Engineer: The target is a BrnT family toxin from Sphingomonadaceae, and the chain shown may be one domain of it: MEIEFDPAKDEINRGKRHVPLAFGVEVFSDAEMLIVPTIRIEDEEQRYKAIGLIDGRLWTVIYVMREYRYRFISVRKSNGTEQRLYSGIAR
The binder is a nanobody, numbered sequentially along its chain: QVQLAESGGGLVQPGGSLRLSCSASGGTGSIARMGWYRQAPGKQRELVASILSLYSGRTNYADSVKGRFTISRDNVEKRVYLEMNNLKPEDTAVYYCNALENPTNYWGQGTQVTVSS

Predicted complex (target, then binder):
């Protein structure tokens, strides 16, 4: 997989979430990672959430696909809804 | 659509070795991760090993197979291998190849591995 991101969004994510966007790659190492296709009304572009376990904590990567590249938009700790989705889905 | 073909399963004695192979076809080169899962009778499917297609080729192993199994990939071809050494009866299962091509996980048909005296 190849990743990309906007440097300005990476700076925001580092400030707000205390991790770089590139950290989101670690989510994809989780064998039980869950991908949820989501669409924001204002956006209309197909967005995805990848939800995965890193060192005992759930993280969510929000991204879009640009051909073969994963364009990371934000990387953050999973919220309650995302944690329930991860825990309640048989794989 | 990604299609996966496994080979290399069989019957071996405890302490023996097997090498599983899986080839992916029909994909576009956007496969993010390939790996092996297994399912024993009456149990849930579990991860055995996975490898990312990233520059580092990050690997992940189940604790029960660390030091005995090795996952590798062919950088030129869409193929993944699982070297299984020092096999134990508890390794008996159907082994499935898996490939992630966003947003879909694709699965092979499975190959039986049986470790028995």
């Amino acid at each position: 997989m190849e990743i990309e991101f906007d440097p300005a969004k990476d700076e925001i994510n580092r400030g707000k979430r205390h991790v770089p966007l590139a950290f989101g790659v670690e989510v994809f190492s989780d064998a039980e990672m869950l991908i949820v296709p989501t669409i924001r009304i204002e956006d209309e572009e197909q967005r995805y959430k990848a939800i995965g376990l890193i060192d005992g904590r759930l993280w969510t990567v929000i991204y879009v696909m640009r051909e073969y590249r994963y364009r990371f938009i934000s990387v953050r700790k999973s919220n309650g809804t995302e944690q329930r989705l991860y825990s309640g889905i048989a794989r | 659509q990604v299609q996966l073909a496994e080979s290399g399963g069989g019957l071996v004695q405890p302490g023996g070795s097997l090498r599983l192979s899986c080839s992916a076809s029909g994909g576009t080169g956007s496969i993010a991760r390939m790996g092996w899962y297994r399912q024993a009778p009456g149990k849930q499917r579990e991860l055995v090993a996975s490898i990312l297609s990233l520059y580092s080729g990050r690997t992940n192993y189940a604790d029960s197979v660390k030091g005995r199994f090795t996952i590798s990939r062919d950088n030129v071809e869409k193929r993944v291998y699982l070297e299984m050494n020092n096999l134990k009866p508890e390794d008996t299962a159907v082994y499935y190849c898996n490939a992630l091509e966003n947003p879909t996980n694709y699965w092979g048909q499975g190959t039986q591995v049986t470790v028995s005296s």
Where does it sit?

Analyst: In the model, CDR1 and CDR2 cover the target's helix residues V25 to S29 and the loop after them, while CDR3 meets strands rich in tyrosine. The binder's R33 hydrogen-bonds to the backbone of the target's F28 and D30, its R58 forms a salt bridge with E26, and its N102 hydrogen-bonds to Y63. Structures and outcomes alike are a prediction model's output, with no experiment behind them yet.

Engineer: The first round pairs S30W in CDR1 with Y55M in CDR2. The binder's S30 packs on the target's Y68, and Y55 has no steady contact. Does this variant gain or lose affinity relative to the current lead?

Analyst: It likely loses affinity, so the starting design remains the current lead. The model finds no reliable placement for W30 or M55, so there are no new contacts to read. Tryptophan's bulk may be hard to fit beside Y68, but the pair can't be split here.

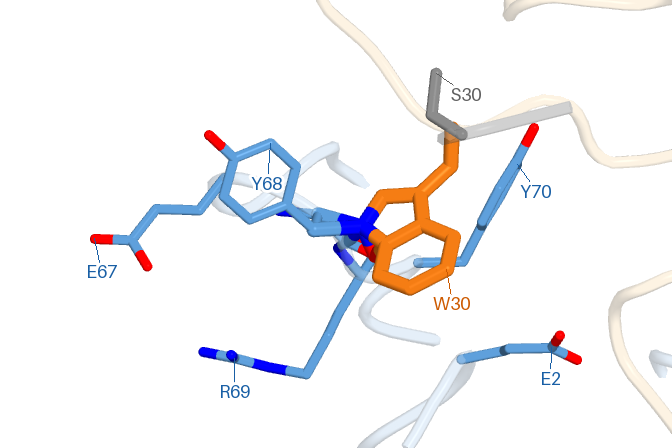
S30W in close-up, with the old side chain gray, the new one orange and the target's E2, E67, Y68, R69 and Y70 blue. The close-ups each come from a single predicted structure, whose polar contacts are dashed; the text follows the consensus of the predictions, so the two can differ.

Engineer: Next is R33S in CDR1. R33's side chain hydrogen-bonds to the backbone of the target's F28 and D30. Which way does affinity shift?

Analyst: Downward, and by a large margin; affinity likely drops. The current lead keeps R33. S33 has no dependable pose. Serine is short and uncharged, so it probably can't stand in for arginine.

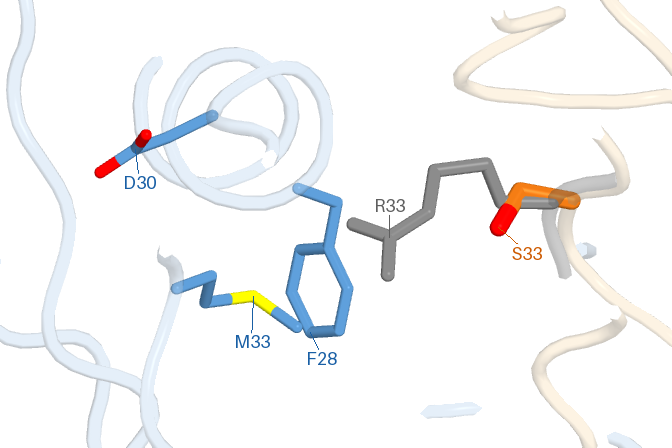
R33S in close-up, laid onto the earlier design's pose, with the target's F28, D30 and M33.

Engineer: Now G29S, also in CDR1, where G29 touches nothing steadily. Is the interaction likely to be reinforced?

Analyst: Yes, likely reinforced, and G29S joins the current lead. S29 packs on the target's Y68. Nearby, S30's backbone gains a hydrogen bond to Y70, and S53's backbone gains one to the backbone of M1. The likely reason is that serine offers a small side chain where glycine has none.

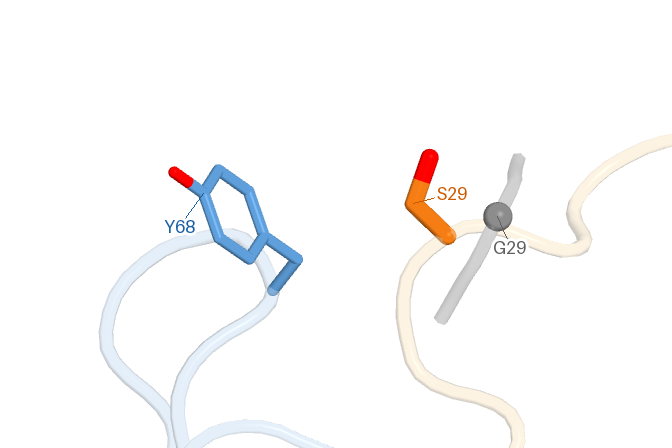
G29S in close-up, with the target's Y68.

Engineer: This round changes two CDR3 neighbours, E101Q and N102H. E101 has no steady contact; N102 hydrogen-bonds to the target's Y63 and packs on Y63, M65 and Y70. What is the impact on binding?

Analyst: Negligible, most likely, so neither mutation is kept. H102 holds the Y63 bond, adds packing on Y48 and gains a backbone hydrogen bond to Y70. But L100 swaps I35 for M33, and P103 leaves Y48, so gains and losses may offset.

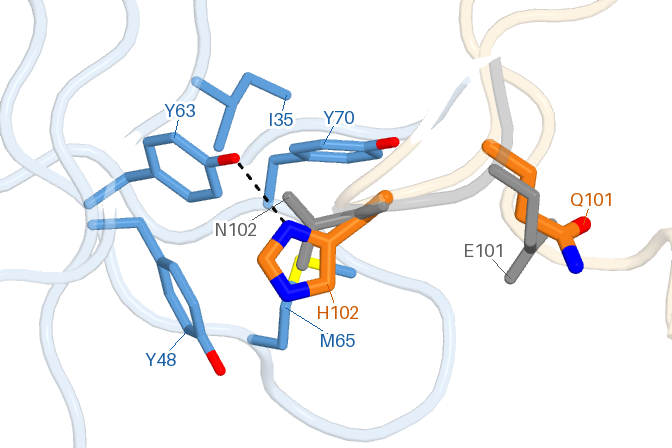
N102H and E101Q in close-up, with the target's I35, Y48, Y63, M65 and Y70.

Engineer: N102H returns, this time with S53M in CDR2. S53 shares a backbone-to-backbone hydrogen bond with the target's M1, and N102 has the contacts just described. How's binding affected?

Analyst: Positively, by prediction, and both mutations enter the current lead. H102 packs on Y48, Y63, M65 and Y70 and keeps its bond to Y63. M53 only grazes E2, L54 shifts from M1 to E2, and P103 loses Y48. An aromatic ring plausibly suits this tyrosine-rich patch, but the two mutations arrive together, so neither gets sole credit.

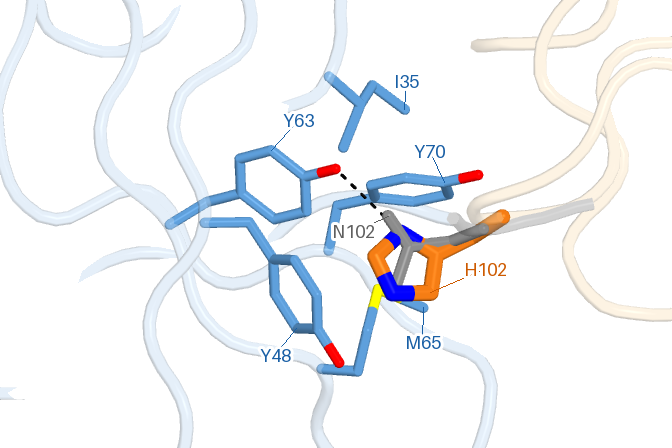
N102H in close-up, with the target's I35, Y48, Y63, M65 and Y70.

Engineer: Back to CDR1 with R33P. In the current lead, R33 bonds to the backbone of F28 and D30 and also packs on the target's S29 and A31. Gain or loss of affinity?

Analyst: A large loss, most likely, and the current lead stands. P33 can't be placed with confidence. Proline has neither the charge nor the hydrogen-bonding side chain of arginine, which probably matters here.

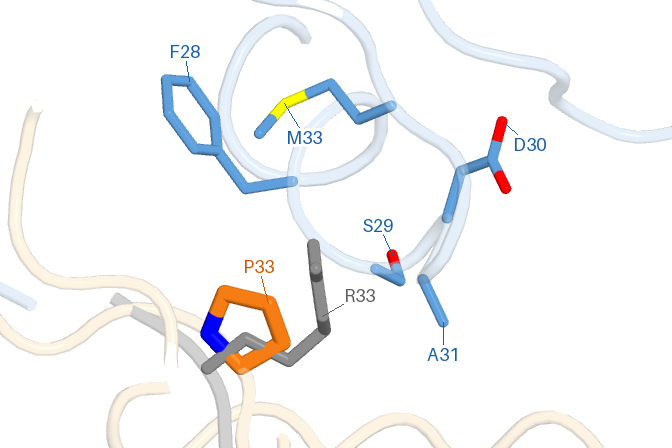
R33P in close-up, with the target's F28, S29, D30, A31 and M33.

Engineer: The next pair is L52H in CDR2 and L100F in CDR3. L52 packs on the target's F28 and S29, and L100 on I35. Which direction does affinity take?

Analyst: Sharply downward, by prediction, so both leucines stay. Neither new side chain gets a trustworthy pose. Histidine is more polar than leucine and may suit F28 poorly, but L100F could be equally to blame.

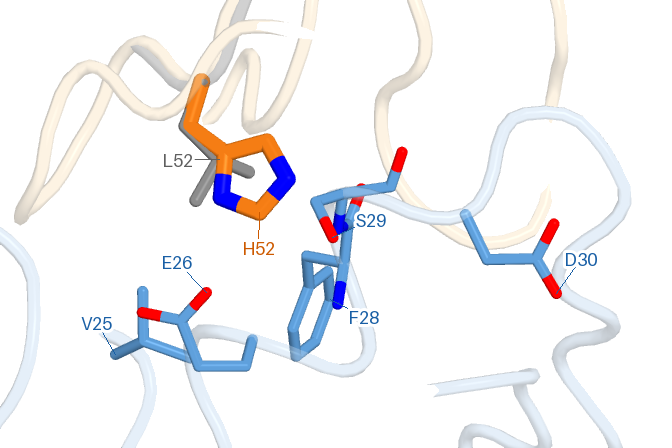
L52H in close-up, laid onto the earlier design's pose, with the target's V25, E26, F28, S29 and D30.

Engineer: L52 changes again, to valine, together with S56V in CDR2. L52 still packs on F28 and S29, and S56 only brushes the target's E26. Is the interaction reinforced?

Analyst: No, likely left as is, and the current lead doesn't change. V52 keeps S29 but not F28, V56 has no steady contact, and Y55 picks up I3. Valine is nonpolar like leucine, which may be why the swap is tolerated.

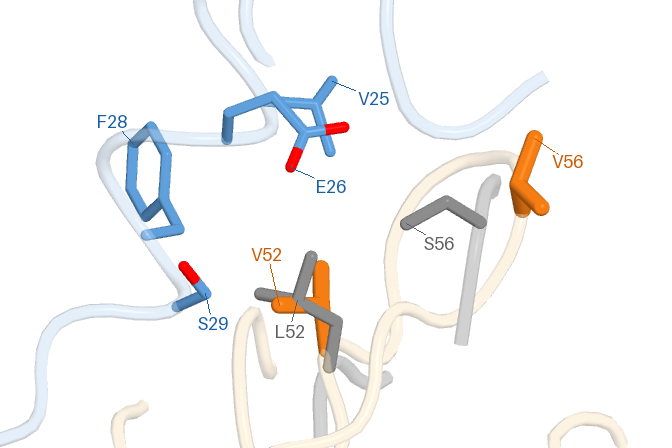
L52V and S56V in close-up, with the target's V25, E26, F28 and S29.

Engineer: This round joins S50L in CDR2 to H102G in CDR3. S50 barely reaches the target's S29; H102 packs on Y48, Y63, M65 and Y70 and bonds to Y63. How would you describe the impact?

Analyst: Negligible, most likely; the current lead keeps S50 and H102. L50 packs on S29 and A31, while G102 retains only a backbone hydrogen bond to Y70. L54 trades E2 and Y70 for M1, and Y55 gains contacts with M1 and E2. Leucine's added nonpolar contact may make up for the missing ring, though the pair hides each share.

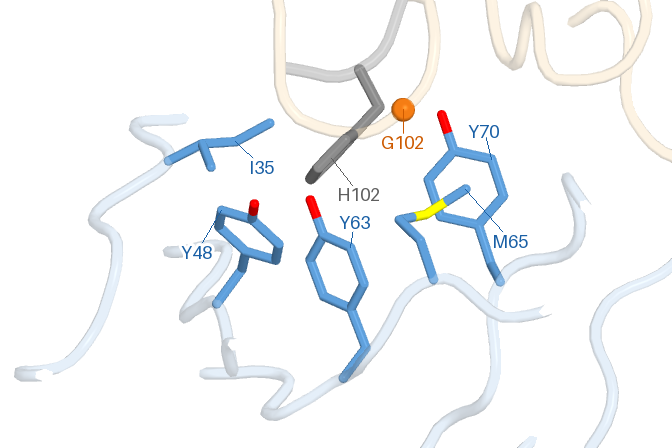
H102G in close-up, with the target's I35, Y48, Y63, M65 and Y70.

Engineer: E101Q comes back alone, now beside H102. E101 still has no steady contact. How's binding affected?

Analyst: Positively, by prediction, and E101Q is carried forward. Q101 just brushes the target's Y70, L100 packs on M33, and H102's backbone gains a hydrogen bond to Y70. Removing a negative charge may help, but the contacts only partly explain the gain.

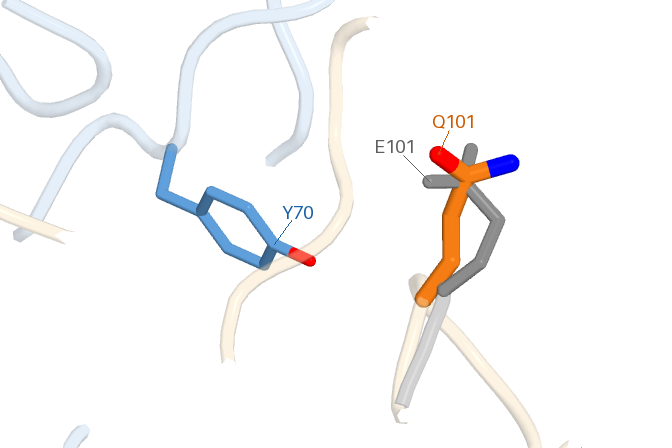
E101Q in close-up, with the target's Y70.

Engineer: Now R33E in CDR1 and L52I in CDR2. R33 bonds to the backbone of F28 and D30 and packs on S29 and A31; L52 packs on F28 and S29. Does affinity rise or fall?

Analyst: It likely falls a long way, and the current lead is unchanged. Neither E33 nor I52 has a reliable pose. Glutamate reverses arginine's charge, a likely problem, but L52I's share is unknown.

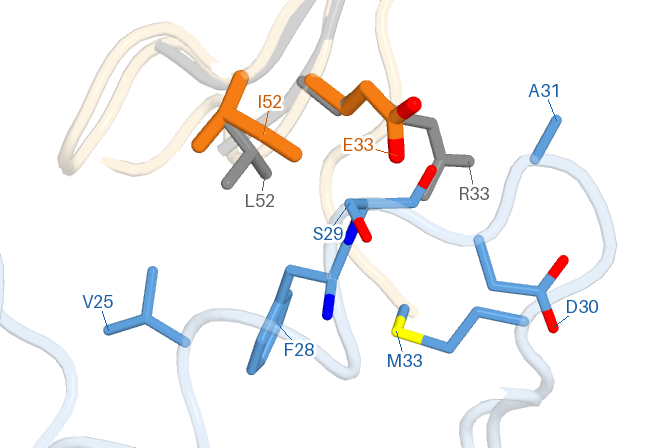
R33E and L52I in close-up, laid onto the earlier design's pose, with the target's V25, F28, S29, D30, A31 and M33.

Engineer: A single CDR2 mutation, S56H. S56 has no steady contact in the current lead. Which way does affinity move?

Analyst: Neither direction; affinity is likely unchanged, and S56 stays. H56 makes no steady contact either, which fits the flat result.

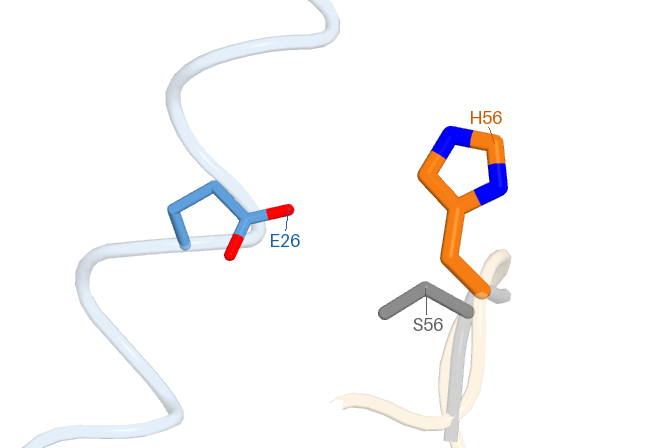
S56H in close-up, with the target's E26.

Engineer: H102N reverses one CDR3 mutation. H102 packs on Y48, Y63, M65 and Y70, bonds to Y63, and has a backbone hydrogen bond to Y70. Is the interaction reinforced?

Analyst: No, likely undermined, so H102 stays. N102 keeps all those partners, and L100 and P103 gain I35 and Y48. Elsewhere, S30 loses its bond to the backbone of Y68, R33 its packing on S29, and N60 its bond to S29's backbone. Losing the aromatic ring may weaken the fit to the tyrosines.

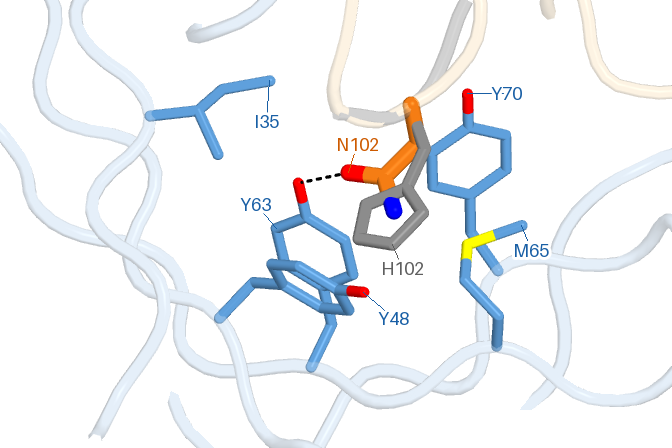
H102N in close-up, with the target's I35, Y48, Y63, M65 and Y70.

Engineer: S30L, in CDR1. S30's side chain bonds to the backbone of the target's Y68, its backbone bonds to Y70, and it packs on Y70. What is the impact?

Analyst: Negative, most likely, and S30 remains. L30 actually touches more, packing on M65, Y68, R69 and Y70 and keeping the backbone bond, but S29 loses Y68. Leucine's bulk may disturb its neighbour, so wider contact needn't mean tighter predicted binding.

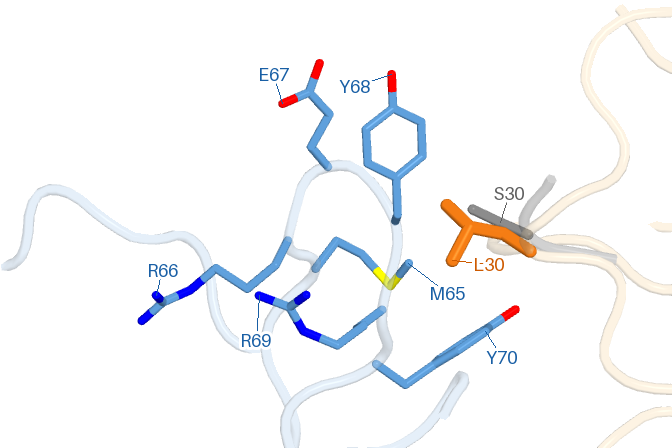
S30L in close-up, with the target's M65, R66, E67, Y68, R69 and Y70.

Engineer: Another pair: Y55Q in CDR2 and L100A in CDR3. Y55 packs on the target's I3, and L100 on M33. How's binding affected?

Analyst: Negatively, and strongly, by prediction; neither mutation is kept. The model can't place either residue reliably. Alanine cuts back leucine's nonpolar side chain, a possible cause, but the two changes aren't separated.

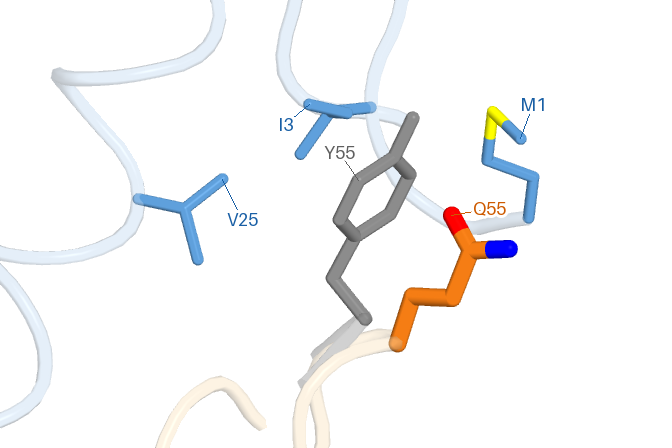
Y55Q in close-up, laid onto the earlier design's pose, with the target's M1, I3 and V25.

Engineer: G57D, in CDR2, where G57 has no steady contact. Gain or loss?

Analyst: Neither, most likely, and G57 stays. D57 makes no steady contact either, so even a new charge seems to matter little here.

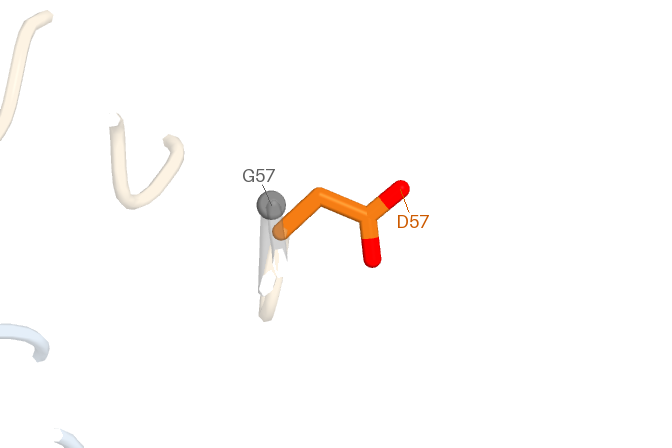
G57D in close-up, with no target residue near enough to be drawn.

Engineer: S29L, at the CDR1 position where S29 packs on the target's Y68. Which direction?

Analyst: Downward; affinity likely drops, and S29 is retained. L29 still packs on Y68, but S30 loses its bond to that residue's backbone. A larger, nonpolar side chain probably fits less well here than serine.

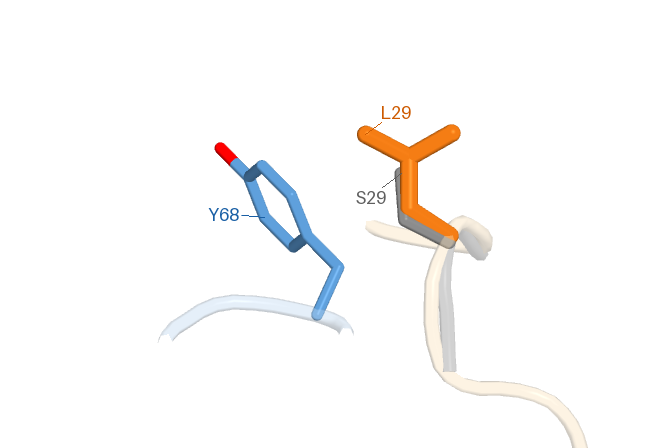
S29L in close-up, with the target's Y68.

Engineer: Now two glycines, S30G in CDR1 and Y55G in CDR2. S30 bonds to the backbone of Y68 and packs on Y70, with a backbone bond to Y70; Y55 packs on I3. Is the interaction reinforced?

Analyst: Yes, likely reinforced, and both become part of the current lead. G30 keeps its backbone bond to Y70, and G55 merely skims I3 and V25. L52 now also packs on E26, and S56 hydrogen-bonds to it. Less bulk may let neighbouring residues settle better, but the credit can't be divided.

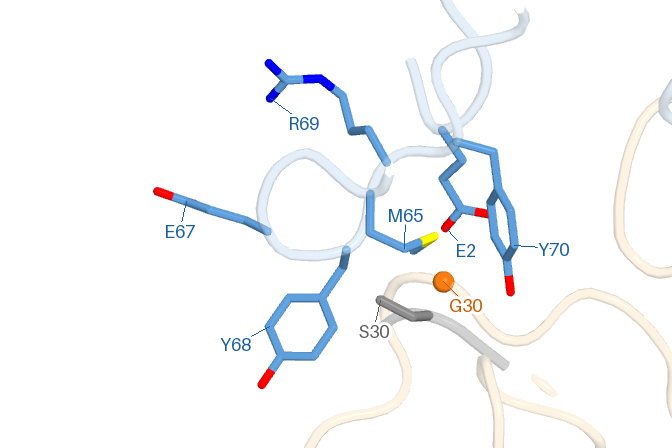
S30G in close-up, with the target's E2, M65, E67, Y68, R69 and Y70.

Engineer: Which design is best overall?

Analyst: This last one, predicted to bind far better than the start. It carries G29S, S30G, S53M, Y55G, E101Q and N102H: QVQLAESGGGLVQPGGSLRLSCSASGGTSGIARMGWYRQAPGKQRELVASILMLGSGRTNYADSVKGRFTISRDNVEKRVYLEMNNLKPEDTAVYYCNALQHPTNYWGQGTQVTVSS

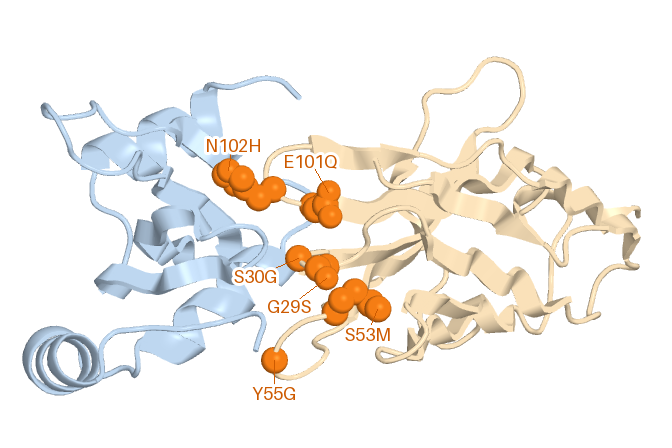
The whole final complex, with the target pale blue, the binder pale orange and the side chains that differ from the start shown as orange spheres.

Engineer: So what does this target want from a binder?

Analyst: The predictions favor arginine at 33 above all, reaching the backbone of F28 and D30. Serine and proline each fail badly there alone, and glutamate fails in a pair. Positive charge also suits the target's acidic residues: R58 pairs with E26 and D55, and K78 with E2, though neither position is varied.

CDR1 favors small residues near Y68 and Y70. At 29, serine beats both glycine and leucine. At 30, leucine loses alone and tryptophan loses in a pair, while glycine appears in a winning pair.

Position 52 seems to need a nonpolar side chain over F28 and S29. Valine holds level in a pair; histidine and isoleucine appear only in failing pairs, so their own effects are unclear. L100 looks worth keeping, though phenylalanine and alanine are also tried only in company.

At 102, histidine suits the tyrosine-rich patch and beats asparagine directly, yet glycine holds level alongside S50L, so the ring may be replaceable. Glutamine beats glutamate at 101 once H102 is present. Positions 56 and 57 tolerate the changes tried. What to avoid, then, is losing R33 or adding bulk at 29 and 30.